Interviewer: Which surface of the target, restriction endonuclease subunit R from Cyanophyceae, does this nanobody cover?

The target sequence: MPYSKFTLSRAVDDFQLTLVEGERFLPDVPPINPTPLLKDTLKETLPWAIAVSSEKARSEGIINPVLLEVKRQLNGKISVFSGEEFNVQPEAELTGYVDFLISRSPEQLFIKAPAVVLVEAKKEDLKPALGQCLAEMVAAQRFNQQKQQPVSAIYGTVTSGTVWRFLKLEGQFVTIDLRDYPLPPVEQILGFLIWMVQND

The starting binder: ELQLVESGGGLVQAGGSLTVSCAASGFTLSDYVMHWSRQAPGKERELVATILPSGNTYYADTVKGRFTISRDNAKNTLYLQMNSLKPEDTAMYYCARYGSSKGKDDYWGQGTQVTVSG

Co-folded model of the target and the binder:
């Protein structure tokens, strides 16, 4: 899987990026209360996903329900893709499967620009996944440019479901928020995700 | 570009009601998470109410049951209906949108003053 071959340093070098570490870029956004559907779902699936603890269990039991809640809260006007092939530029190794991708389009039958958030799932340590997530974000940036739907920033997150770390790609500048954000609670994570989807 | 203009503030007696409004231009208001915040002199800005594209709403505990956030999509206008007003509700009221094309500098308008006497 070519995305998974990227370390952080390799992605920075290959794509001529400027890395800005340790800087918080997420604003103080209001937390968003979950719908009863998400609240009830997580009451059941969060303990299950933590106990089973595989990457897939965390993806299915925590991450996916949260991302679908973002779609629900935005009145279905965005789409969430899971385990989707995302081949943008094979000659730059920007090809393979992404764990989750959010498009600002409601189209569900294929990934339609603009792609705005990339989510990389891990069961434990988030640091090794930063390079893969960044490569996927570069792919999304190039995809949007190819489709004549550029956005000012591409956002990403590497998460175990219970710990979330966020990235921003803006032009050639990469900002990594080195603060980890917990779930529970889910309200702040929803606030961040919705803000990232709507930030243009 | 993006503009948010608040209006409808004024002086009202305790226990009274007032509606403030926020006219939006440059974007479709109903596609975004919108909120009202307020700031009293010498205090930090406080989130008051939020409305999502889904219609889901959120209220600060200090105003729950007294304030109602709403929107008129045809007029591209956000509203805050304030009932049972108290002197501690005195503040400058601001509307805001999540995310703007110019970053965070254009999140909110100039505000509208609400003063509750008595």

Designer: It covers a proline-rich loop and parts of two helices with their adjoining loops. All structures and binding changes here are computed, with none confirmed by measurement. Numbering runs sequentially along each chain, without an antibody scheme.

Interviewer: With asparagine in place of Ser54 in CDR2, how does the binder compare?

Designer: It is predicted to bind comparably. Both residues make a backbone hydrogen bond with target Gln73, and added contacts with target Arg72 and Asn75 bring no evident benefit. The start remains the parent sequence.

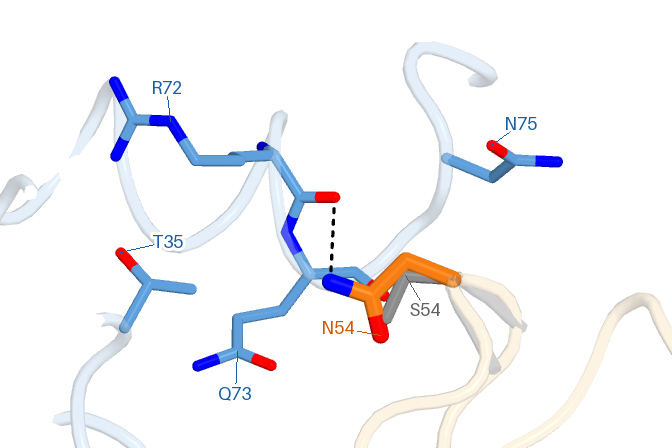
Asparagine (orange) in place of Ser54 (gray), with target Arg72, Gln73 and Asn75 (blue). Dashes in these pictures mark polar contacts in a single prediction; the discussion ignores those that don't recur across predictions.

Interviewer: Is that substitution a good or bad idea alongside proline in place of Tyr98, in CDR3?

Designer: Neither, really; predicted binding holds steady. Asn54 retains target Gln73, while proline trades tyrosine's contacts with target Val29, Pro30 and Trp195 for Gln198. The parent sequence stays.

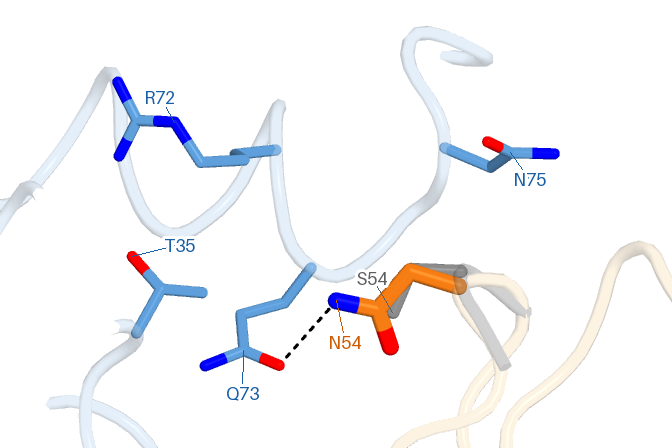
Asparagine in place of Ser54, with target Arg72 and Gln73.

Interviewer: What is your verdict on aspartate in place of Asn56, in CDR2?

Designer: Very unfavourable; predicted binding falls sharply. Asparagine hydrogen-bonds to target Gln73, whereas this candidate cannot be placed reliably. Gaining a charge and losing a hydrogen-bond donor may be responsible.

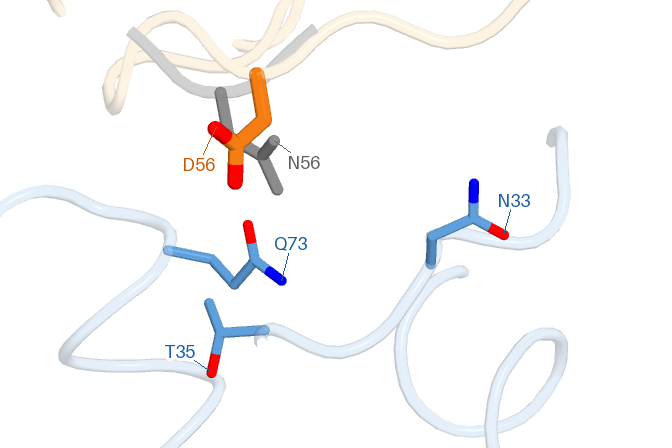
Aspartate in place of Asn56, with target Asn33 and Gln73.

Interviewer: What affinity change is expected from valine in place of Thr50, in CDR2?

Designer: A large predicted increase, making this the parent sequence. Either residue only grazes target Pro30, though binder Tyr58 gains packing against target Pro31. The contacts explain little; perhaps exchanging a hydroxyl for a methyl suits this nonpolar spot.

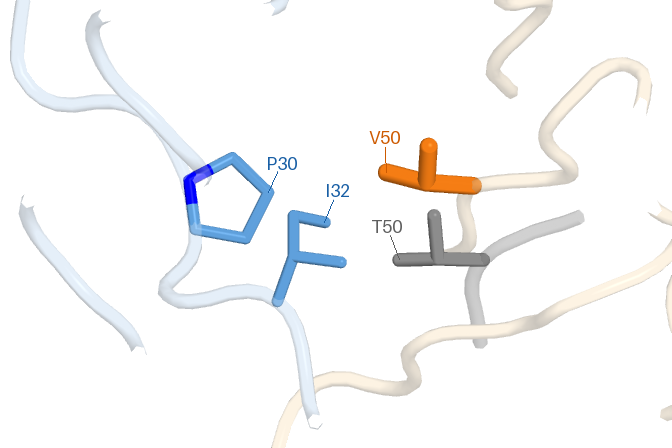
Valine in place of Thr50, with target Pro30 and Ile32.

Interviewer: Which way does affinity move with asparagine in place of Tyr32, in CDR1, and glutamine in place of Gly99, in CDR3?

Designer: Steeply downward, by prediction. Asn32 only brushes target Gln198, where tyrosine packed, and Gln99, like glycine, makes scant contact. Backbone hydrogen bonds from binder Asp31 and Ser100 to target Gln198 and Asn199 disappear. Either substitution could be responsible.

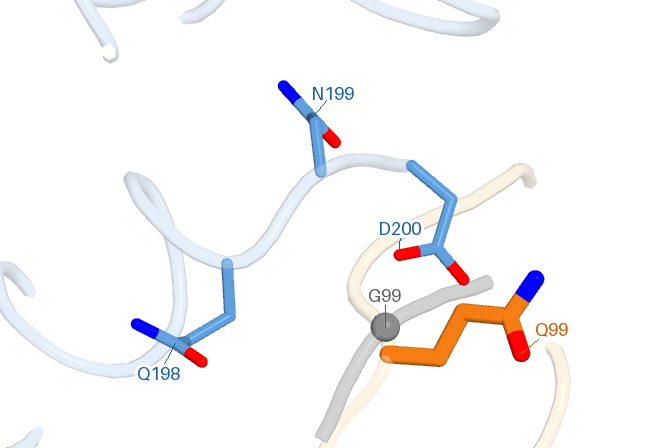
Glutamine in place of Gly99, with target Gln198, Asn199 and Asp200.

Interviewer: How does a candidate with serine in place of Asn56 and glycine in place of Tyr98 compare?

Designer: It is predicted to bind far worse than the parent sequence. Serine keeps the hydrogen bond to target Gln73 but loses one to target Asn33's backbone. Glycine gives up packing on target Trp195, and the binder shifts position.

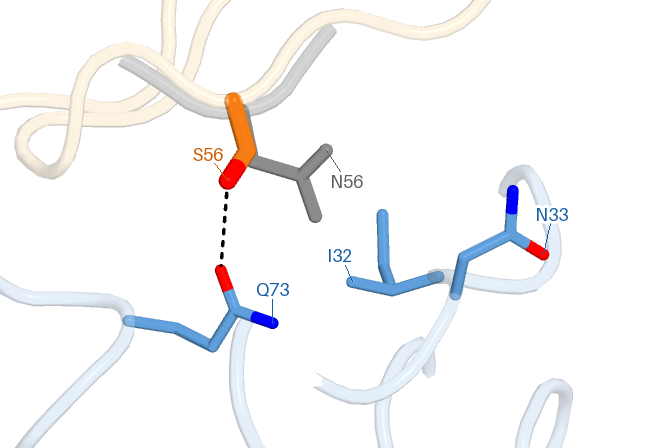
Serine in place of Asn56, with target Asn33 and Gln73.

Interviewer: Good or bad idea: aspartate in place of Tyr32, glutamine in place of Val33 and alanine in place of Gly103?

Designer: Bad idea; predicted binding plunges, and no dependable bound arrangement emerges. Both original CDR1 residues rest against target Gln198, while Gly103 in CDR3 has no stable contact. The more polar side chains may spoil that packing.

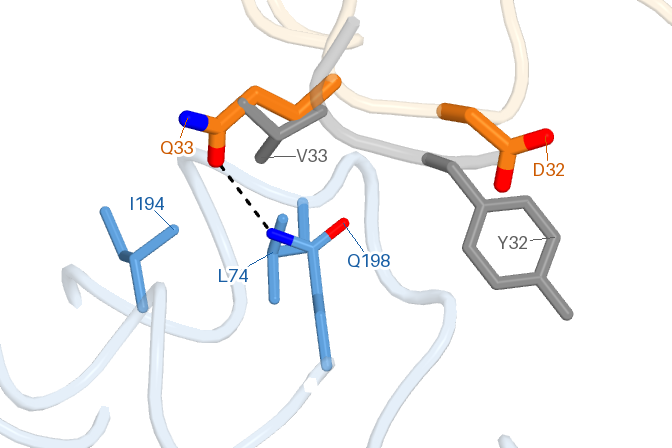
Aspartate in place of Tyr32 and glutamine in place of Val33, with target Ile194 and Gln198.

Interviewer: Your verdict on serine in place of Asn56 alone?

Designer: Unfavourable; modelled binding goes down. Serine again reaches target Gln73 but misses Asn33, probably because it is shorter. The milder loss suggests that binder Gly98 added to the earlier damage.

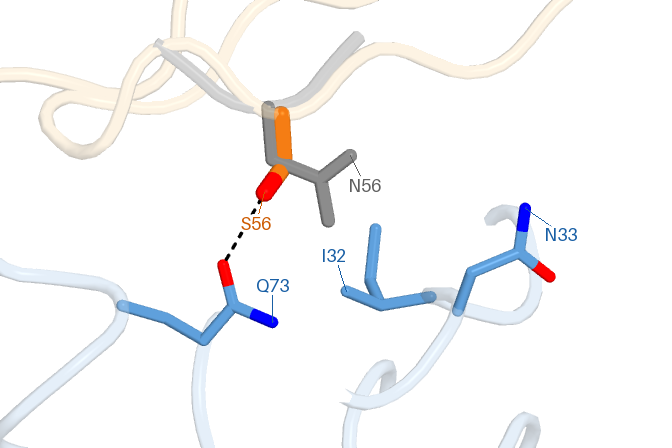
Serine in place of Asn56, with target Ile32, Asn33 and Gln73.

Interviewer: What change is expected from glutamine in place of Gly99 alone?

Designer: A large decrease in predicted affinity. Glycine skims target Gln198, Asn199 and Asp200; glutamine skims only Asp200, and binder Tyr32 loses its packing on target Gln198. The loop may need glycine's small size or flexibility.

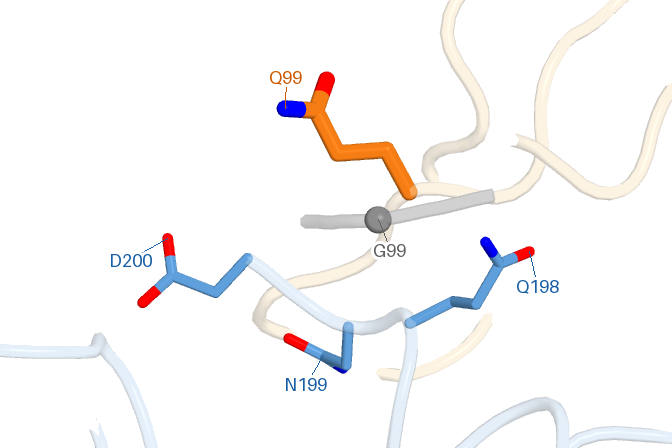
Glutamine in place of Gly99, with target Gln198, Asn199 and Asp200.

Interviewer: In which direction does isoleucine in place of Val50 shift affinity?

Designer: Downward, as computed, so valine stays. Isoleucine sits more firmly against target Pro30, but binder Ser100 loses its backbone hydrogen bond to target Asn199. The extra bulk may disturb the fit elsewhere.

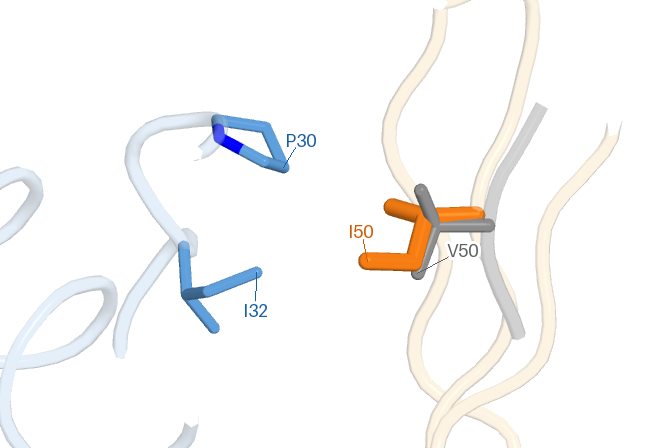
Isoleucine in place of Val50, with target Pro30 and Ile32.

Interviewer: How does the binder compare with asparagine in place of Ser54, serine in place of Lys104 and phenylalanine in place of Asp106?

Designer: It is predicted to bind better, and all three enter the parent sequence. Asn54 retains target Gln73, and position 104 makes no lasting contact either way. In CDR3, Phe106 packs against target Val29 and Trp195, where aspartate only grazed Trp195, and binder Asp105 gains contacts with target Pro27 and Trp195. Covering a nonpolar patch with a ring plausibly helps, though its contribution is not isolated.

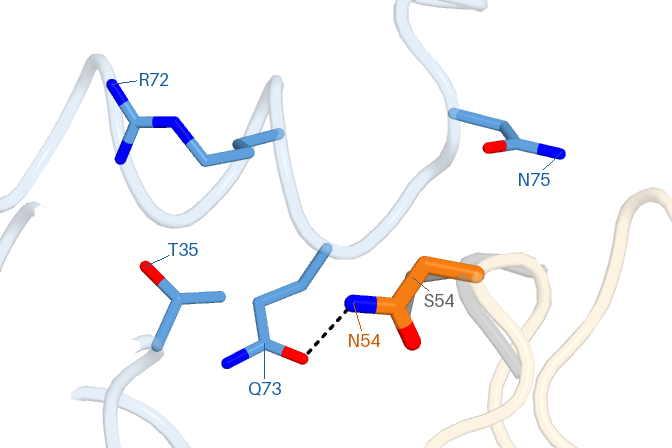
Asparagine in place of Ser54, with target Arg72 and Gln73.

Interviewer: Good or bad idea in CDR3: isoleucine in place of Gly99, glutamine in place of Ser100 and arginine in place of Asp105?

Designer: Bad idea; computed binding drops heavily. Isoleucine gains contacts with target Val29 and Trp195, but glutamine loses the backbone hydrogen bond to target Asn199, and arginine leaves target Pro27 and Trp195. The losses apparently outweigh the gains.

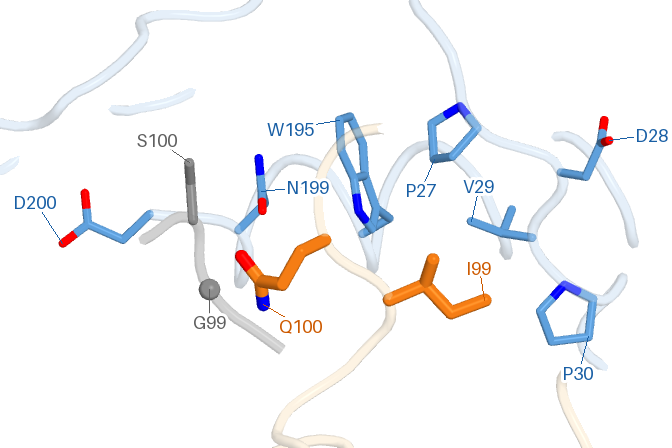
Isoleucine in place of Gly99 and glutamine in place of Ser100, with target Val29, Trp195 and Asn199, the old binder overlaid on the new pose.

Interviewer: Your verdict on arginine in place of Tyr58, in CDR2, with proline in place of Tyr98?

Designer: Favourable; predicted binding goes up, and both are carried forward. Arginine keeps the packing on target Pro31 and adds packing and a hydrogen bond with Asn33, as a long donor side chain can. Proline keeps target Trp195 and trades Val29 for Gln198, while CDR1 gains contacts with target Pro30, Ile194 and Asp200. Neither substitution can take sole credit.

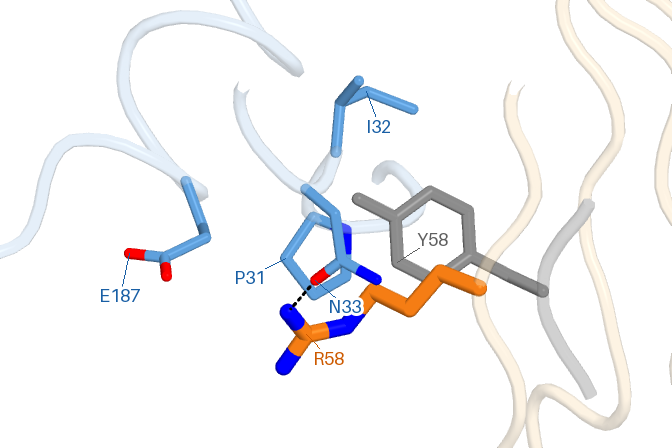
Arginine in place of Tyr58, with target Pro31 and Asn33.

Interviewer: What affinity change is expected from proline in place of Ser100?

Designer: None to speak of is predicted, so serine stays. Hydrogen bonds to target Asn199 give way to packing on Asn199 and Asp200, seemingly an even trade.

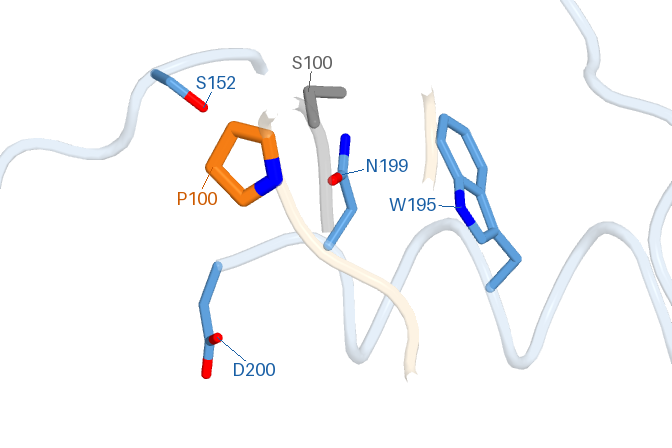
Proline in place of Ser100, with target Asn199 and Asp200.

Interviewer: Which way does affinity go with aspartate in place of Leu52 and glutamine in place of Pro53, in CDR2?

Designer: Far downward in the prediction, with no trustworthy placement. Leucine lies against target Ile32, Gln73 and Ile194, and proline against target Leu74. This largely hydrophobic patch probably tolerates polar replacements poorly.

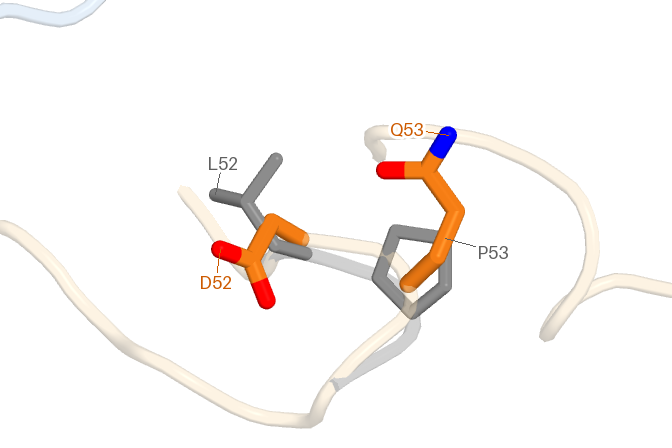
Aspartate in place of Leu52 and glutamine in place of Pro53, the old binder overlaid on the new pose.

Interviewer: With lysine in place of Arg97 and asparagine in place of Gly99, both in CDR3, how does the candidate compare?

Designer: It is predicted to bind worse. Lysine keeps the charge but loses arginine's salt bridge with target Asp200. Asparagine, like glycine, makes only glancing contacts, and binder Pro98 stops packing on target Trp195. Either substitution may contribute.

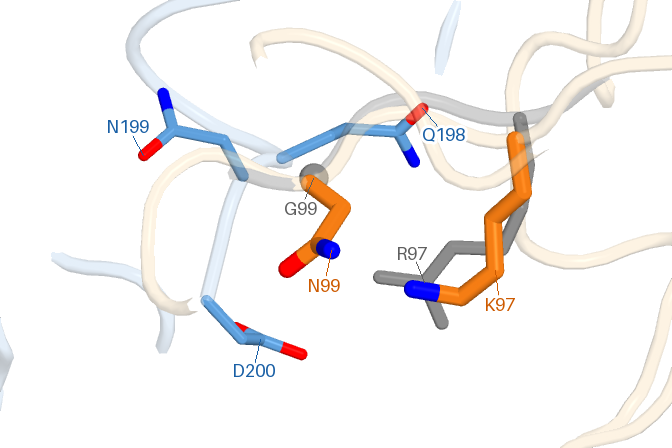
Lysine in place of Arg97 and asparagine in place of Gly99, with target Asn199 and Asp200.

Interviewer: Good or bad idea: tyrosine in place of Pro98 and tryptophan in place of Phe106?

Designer: Bad idea; modelled binding falls steeply. Tyrosine trades target Gln198 for Val29 and Ile194, tryptophan loses target Trp195, and CDR1 gives up its added contacts with target Pro30, Ile194 and Asp200. Two larger rings may crowd this patch.

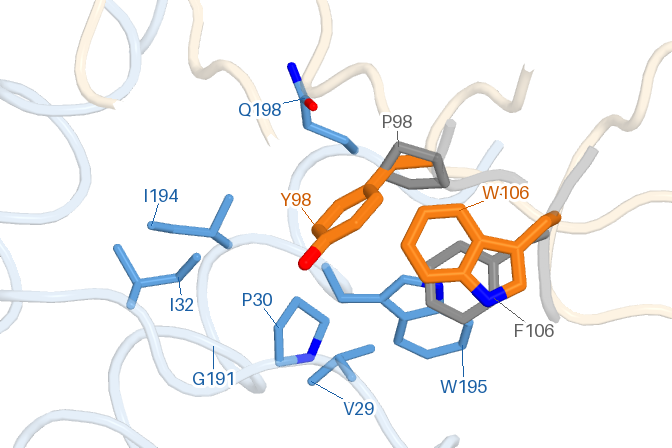
Tyrosine in place of Pro98 and tryptophan in place of Phe106, with target Val29, Pro30, Ile194 and Trp195.

Interviewer: Which candidate ranks best overall?

Designer: The one carrying Val50, Asn54, Arg58, Pro98, Ser104 and Phe106. It is predicted to bind far better than the start, with a confidently modelled interface.

Its sequence: ELQLVESGGGLVQAGGSLTVSCAASGFTLSDYVMHWSRQAPGKERELVAVILPNGNTRYADTVKGRFTISRDNAKNTLYLQMNSLKPEDTAMYYCARPGSSKGSDFYWGQGTQVTVSG

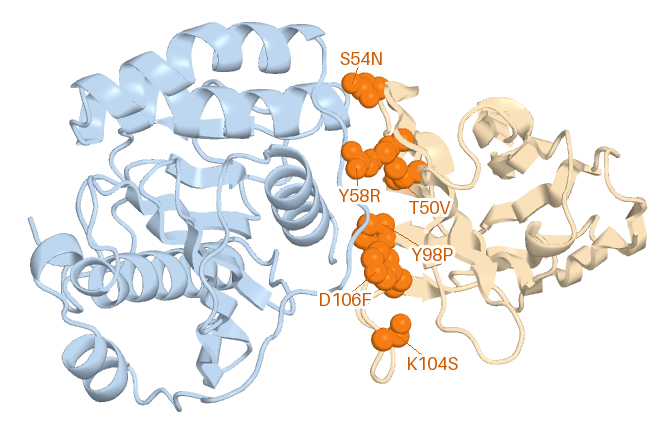
The final complex, target pale blue and binder pale orange, with side chains that differ from the start as orange spheres.

Interviewer: What does this target want from a binder?

Designer: The predictions favour nonpolar side chains of fitting size: binder Val50, Leu52 and Pro53 over target Pro30, Ile32 and Leu74, with binder Pro98 and Phe106 against target Trp195. Around these, they favour hydrogen-bond donors at binder Asn56 and Arg58 for target Asn33, and binder Tyr32 and Val33 beside target Gln198. Salt bridges join binder Asp31 to target Lys77 and binder Arg97 to target Asp200. Several of these preferences rest only on contacts or combined substitutions.

Binder positions 54 and 100 tolerate the alternatives tried. The predictions argue against replacing Gly99, shortening or acidifying Asn56, enlarging Val50, making positions 52 and 53 both polar, and pairing tyrosine at 98 with tryptophan at 106.